Engineer: The binder covers a patch of exposed hydrophobic side chains, bordered by acidic loops, on a surface-adhesin protein E-like domain-containing protein from Nitrospirota.

The target sequence is: MPVVLRPSRLVPSPSSVTDNRGSFFTLSLACVYGYWSLITLLFLSTVPAYAEWVAVEKDYLSPGRQTVYVEPDTIRREGNLVTLWQLIDFKWMQGNQGMGRLGFGPERFFSTKTHKQFDCEEKRLRLLAFTEYSQHMGTGISANGYVDKDHWLPVEPESISQALWEIACGKE

The starting minibinder, 73 residues long, is: MNFEVDEVKDFEAYAEKEGDKYVVKIEVIKKDGSEEELRVRTFKTLEEVKEMFKFLSRENVLNIIKRLIKLYQ

Co-folded model of the target and the binder:
């Protein structure tokens, strides 16, 4: 006697039951579970965004609060000038609290992407682009922030920019 | 940026015209008495500046400072 003796209580998902017997239901159920398992594996194996970002592991980068990534495939070199993409993924939600009206992205965000240009000779940087993302790892609703491309700043010791400058400029 | 937000004693937002555009700036006074000028963004018209300043509460300016510190880390 099936414990699912009440057909309405044993309402299989509508997509899995149009027909009759237990063997067919068993096969349909197994196919559905197998299909979802395969879909899950495919989704896990087809999230290449994590394969494109390489974590920058320095103790001074506050690893308990954030993870800093670089995208090596996008590093471009023109003489002493090098551009790269930085991603910061925050452990905790970051607040913009009305800053969207000021051009600073979504009200709340979990990650940022920043396009930085380094001067390897003078050890300075400027920002070329800045984007905040409502979800982790540069996903979700996004908005571009304003950057002052004419503003060069020195690379400070023990900063995210120091770690990235070392990567960009081949220094260590 | 070579300071953290907890080193900030006081600040003031203002705008200046530079050539054909207006630059929104923040003067930051640090707890050690030193001062630093931050450049926030530019606008083509004074009307755009005035619109931004309607939303520049002290809390919003502090949040901009926090964000700029993080941007240039």
């Amino acid at each position: 006697m099936p414990v699912v003796l009440r057909p309405s209580r044993l309402v299989p998902s509508p997509s899995s039951v149009t027909d009759n017997r237990g063997s067919f239901f068993t096969l349909s159920l197994a196919c559905v579970y197998g299909y979802w398992s395969l879909i899950t594996l495919l989704f896990l194996s087809t999230v290449p965004a994590y394969a494109e970002w390489v974590a920058v592991e320095k103790d001074y980068l506050s690893p308990g609060r954030q993870t800093v990534y670089v995208e090596p495939d996008t590093i471009r070199r023109e003489g002493n000038l090098v551009t790269l993409w930085q991603l910061i993924d925050f452990k905790w939600m970051q607040g913009n609290q009305g800053m969207g009206r000021l051009g600073f992205g979504p009200e709340r965000f979990f990650s940022t992407k920043t396009h930085k240009q380094f001067d390897c000779e003078e050890k300075r940087l400027r920002l070329l682009a800045f984007t905040e993302y409502s979800q982790h790892m540069g996903t979700g609703i996004s908005a571009n922030g304003y950057v002052d491309k004419d503003h060069w700043l020195p690379v400070e010791p023990e900063s995210i920019s120091q770690a990235l400058w070392e990567i960009a400029c081949g220094k260590e | 940026m070579n300071f953290e937000v907890d080193e900030v004693k006081d600040f003031e937002a203002y705008a200046e015209k530079e050539g054909d555009k207006y630059v929104v700036k923040i003067e930051v006074i640090k707890k050690d008495g030193s001062e630093e000028e931050l450049r926030v963004r530019t606008f083509k018209t004074l009307e755009e500046v005035k619109e931004m300043f309607k939303f520049l509460s002290r809390e919003n300016v502090l949040n901009i400072i926090k964000r700029l510190i993080k941007l240039y880390q």

Analyst: The binder's helices lie against target M99, L102, F104, L127 and F130, while its strands meet the target loop from Y146 to H151. The structures and every change in binding here are predictions, not measurements.

Engineer: Binder F3 sits in a loop with no lasting target contact. What does F3W do?

Analyst: Computed binding goes up, making this mutant the running best. W3 has no lasting contact either. The binder shifts, bringing its R39 and T42 against target D148, but no direct contact explains the gain.

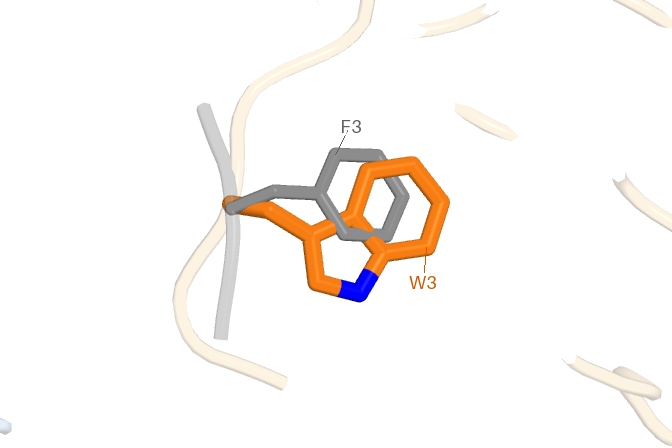
F3W, with the old side chain gray and the new one orange; target residues, blue in other close-ups, are too distant to appear. Throughout, dashed lines are the polar contacts of just the one model drawn; only those that persist from model to model count as bonds in the text.

Engineer: On the binder's second strand, K21 forms salt bridges with target D148 and D150. What about K21F?

Analyst: It is predicted to diminish binding sharply, so K21 stays. The binder moves, and the phenylalanine only grazes target V11. Removing a positive charge beside two aspartates is the likely cost.

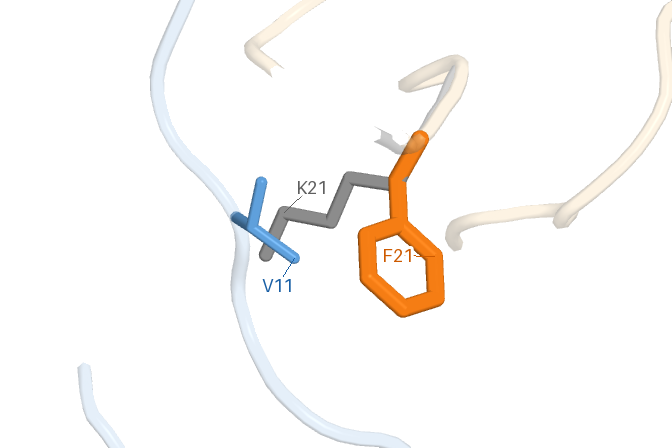
K21F near target V11, with the old binder laid onto the new pose.

Engineer: In the binder's second helix, N60 rests on target L102, and L71 on target L127 and F130. How do N60L and L71V fare together?

Analyst: Computed binding goes far down, and neither is kept. In a shifted pose, L60 adds target M99, while V71 loses target L127. Valine may be too short here, though the two effects can't be separated.

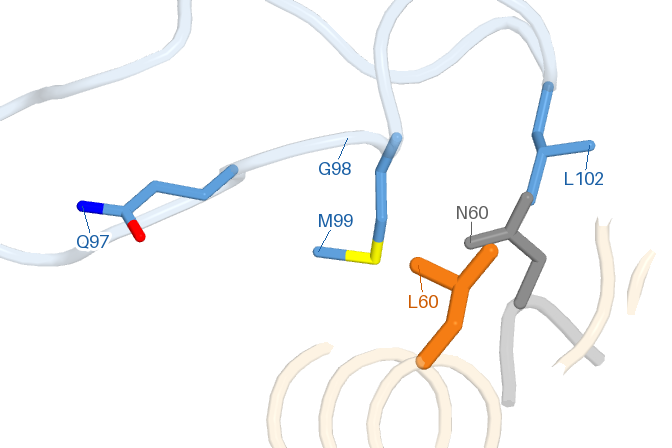
N60L beside target Q97, G98, M99 and L102.

Engineer: M52, in the binder's first helix, brushes target L102. K70, in its second, hydrogen-bonds to target Q66 and leans on target F90. What happens with M52F and K70L?

Analyst: The pair is predicted to boost binding, and both join the running best. The pose adjusts, F52 settles against target L102, and L70 keeps the contact with target F90. Both plausibly suit these hydrophobic neighbors, but neither can be credited alone.

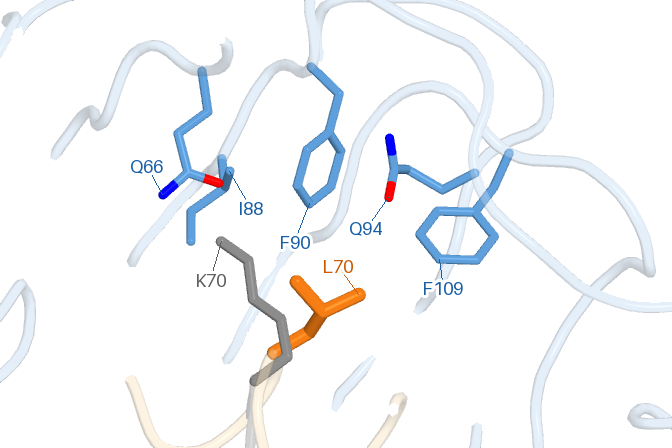
K70L among target Q66, I88, F90, Q94 and F109.

Engineer: Binder K21 now pairs with target D150. R39, on the third strand, makes a salt bridge to target D148 and a hydrogen bond to target H151. What of K21A with R39K?

Analyst: Computed binding goes down, so both are dropped. A21 makes no stable contact, and K39 keeps its salt bridge but lacks the hydrogen bond. Either lost polar link could be responsible.

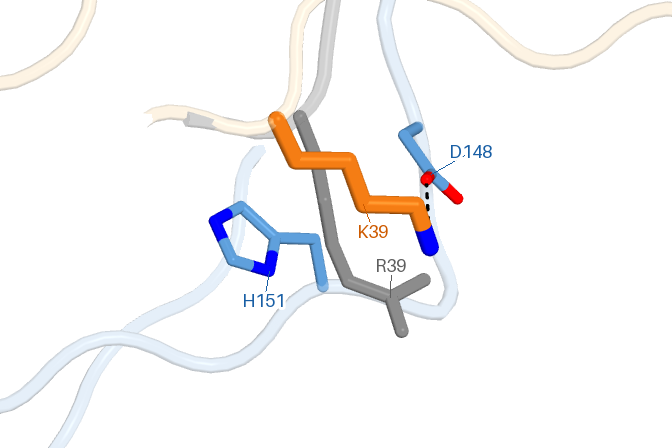
R39K beside target D148 and H151.

Engineer: Suppose that same arginine changes along with binder T42, which only skims target D148 from the same strand: R39T and T42R?

Analyst: That is predicted to diminish binding, and the running best stands. R42 takes over the salt bridge to target D148, and T39 still meets target H151, but binder K21 loses its bridge to target D150. Where the charge sits appears to matter.

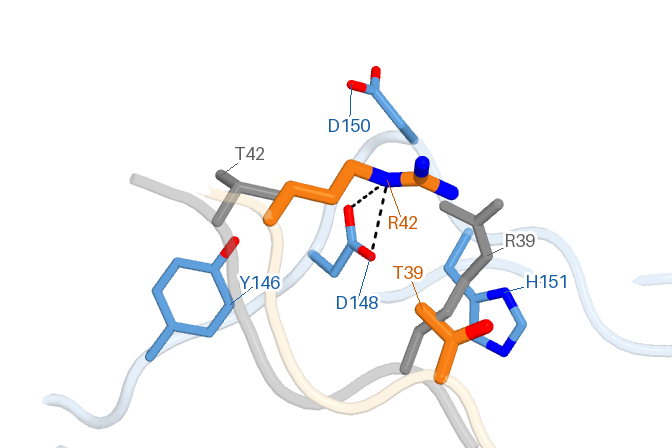
T42R and R39T with target Y146, D148, D150 and H151.

Engineer: N2, in the binder's opening loop, touches target E156 and hydrogen-bonds to the backbone of target P157. How does N2R do?

Analyst: Computed binding goes down, so N2 remains. The arginine gains a salt bridge to target E158, but the binder shifts and its Q73 loses hydrogen bonds to target Q66 and S161. Those losses may outweigh the new charge pair.

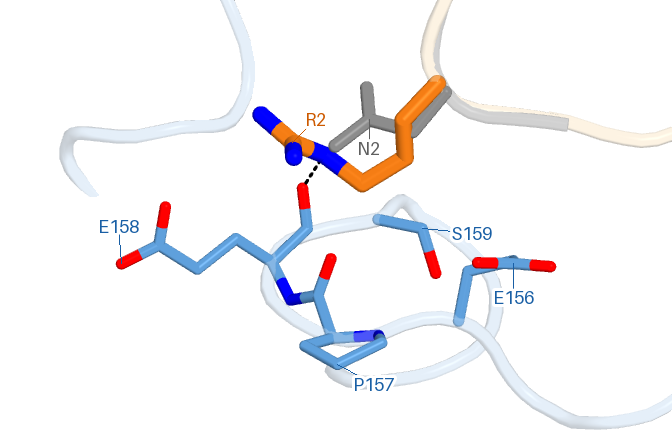
N2R near target E156, P157, E158 and S159, with the old binder laid onto the new pose.

Engineer: Binder L71 currently lies against target F104 and F130. And L71W?

Analyst: Computed binding goes down steeply, and the leucine stays. Tryptophan keeps both partners, reaches target G145 and Y146, and hydrogen-bonds to target E132. Those added contacts don't explain the drop, though the altered pose hints that the ring is too bulky.

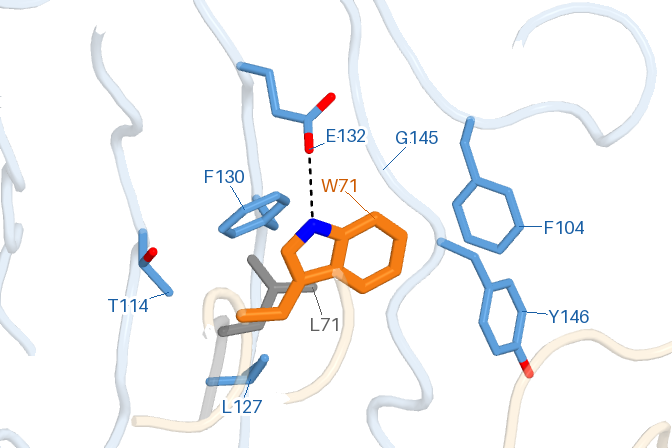
L71W among target residues including F104, F130, E132, G145 and Y146.

Engineer: Binder F52 contacts target L102, and Y72, ending the second helix, contacts target L127 and L153. What do F52L and Y72M give?

Analyst: They are predicted to diminish binding greatly, and neither carries forward. Both new side chains keep the same partners, so that offers no explanation. Flat aromatic rings may cover these leucines better, at either position or both.

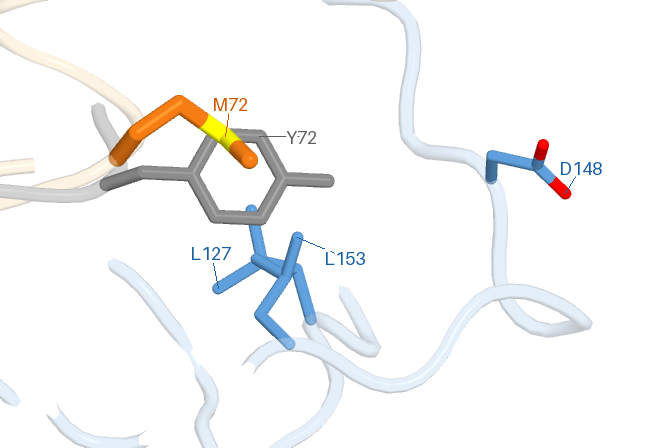
Y72M with target L127, D148 and L153.

Engineer: Binder T42 still makes only glancing contact with target D148. What about T42S?

Analyst: Computed binding goes up, and this mutant becomes the running best. The serine hydrogen-bonds to target D148, binder R39 engages target D150 and H151 more fully, and binder M1 meets target L153. Shedding the methyl group may let the hydroxyl turn toward the aspartate.

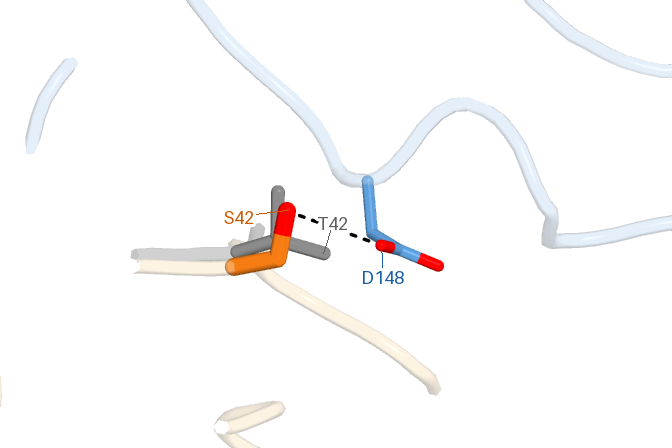
T42S beside target D148.

Engineer: V23, on the binder's second strand, grazes target D148. V40, on its third, rests on target F104 and shares a backbone hydrogen bond with target D148. How about V23S with V40H?

Analyst: The combination is predicted to diminish binding, so both valines stay. S23 has no lasting contact. H40 keeps target F104 and bonds to the backbone of target L102, but loses the backbone link to target D148, which may help align the strand. Either swap could contribute.

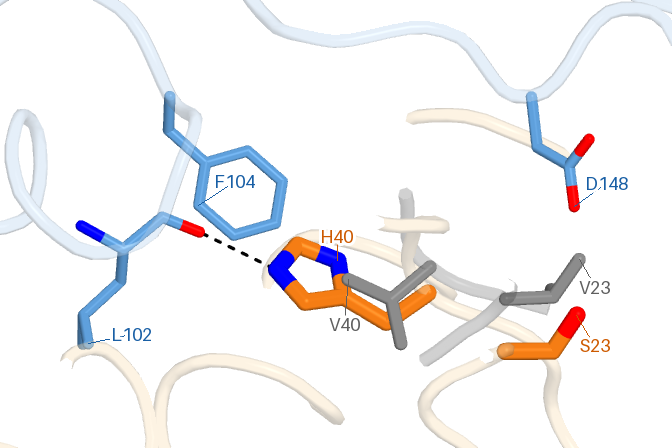
V40H and V23S with target L102, F104 and D148.

Engineer: Binder M1 now lies on target L153. What does M1R do?

Analyst: Computed binding goes down a long way, and the swap is discarded. The arginine only brushes target L153 and E156, the pose changes, and binder N2 and R39 lose contacts. Methionine's nonpolar chain probably suits the leucine better.

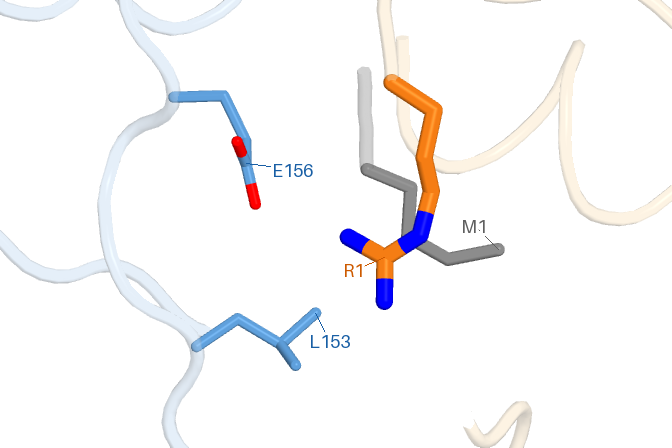
M1R near target L153 and E156.

Engineer: Binder Y72 now nestles among target R126, L127, H151 and L153, with a backbone hydrogen bond to target S161. What about Y72A?

Analyst: It is predicted to diminish binding severely, so Y72 is retained. The binder shifts, and alanine keeps only faint contact with target L153 and S161. The ring likely fills space that a methyl group cannot, consistent with the drop in the mutant carrying Y72M.

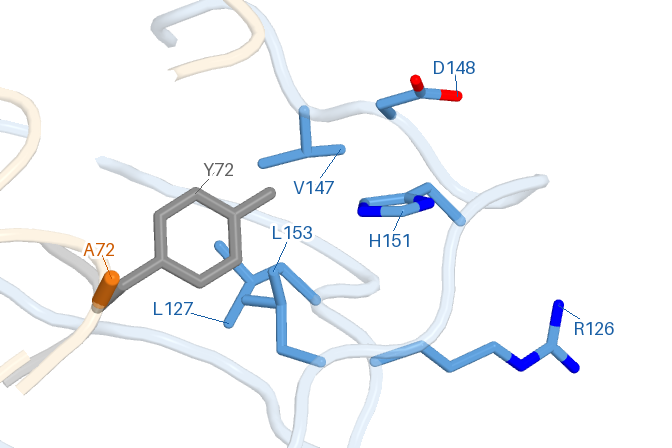
Y72A among target residues including R126, L127, H151 and L153.

Engineer: Back at binder V40, with its target F104 contact and backbone bond to target D148, what does V40Y do alone?

Analyst: Computed binding goes down, leaving the running best unchanged. Like histidine, tyrosine keeps target F104 and bonds to the backbone of target L102 while giving up target D148. Binder K21 and S42 also lose their links to that aspartate, suggesting that a large ring here disturbs the polar network.

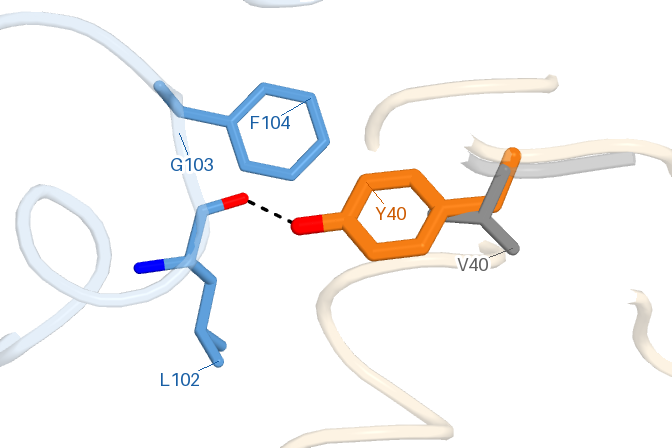
V40Y beside target L102, G103 and F104.

Engineer: L56, in the loop between the binder's helices, sits against target L102. And L56Q?

Analyst: That swap is predicted to diminish binding and isn't kept. Glutamine scarcely reaches target L102, and binder F52 loses its contact there too. A polar side chain probably loosens this hydrophobic cluster.

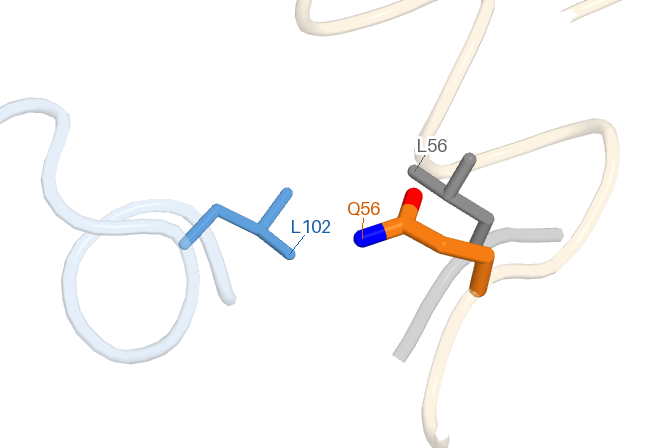
L56Q beside target L102.

Engineer: Which design comes out best overall?

Analyst: The one carrying F3W, T42S, M52F and K70L. Its computed binding is far above the start's, and its interface is predicted with confidence.

Its sequence is: MNWEVDEVKDFEAYAEKEGDKYVVKIEVIKKDGSEEELRVRSFKTLEEVKEFFKFLSRENVLNIIKRLILLYQ

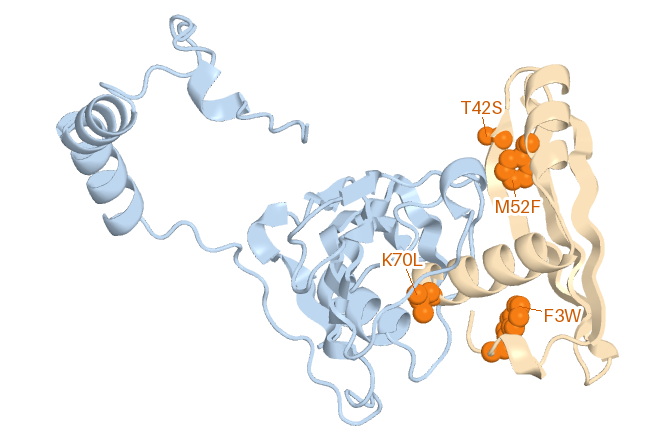
The whole final complex, with the target pale blue, the binder pale orange and the side chains that differ from the start as orange spheres.

Engineer: What does this target want from a binder?

Analyst: The predictions favor hydrophobic side chains of fitting size: binder F52 and L56 on target L102, L70 on target F90 and F109, L71 on target F104, L127 and F130, and M1 and the Y72 ring on target L153. The gain from F52 and L70 is a joint one, and W3 is favored without a direct contact.

Along the target's D148 to H151 loop, they favor positive charges at binder K21 and R39, a small hydroxyl at S42, and a compact V40 that preserves the backbone pairing.

They weigh against removing or relocating those charges, putting rings at binder position 40, shrinking or enlarging L71, stripping the ring from Y72, or placing glutamine at 56 or arginine at 1 or 2. Extra contacts alone don't ensure that computed binding goes up.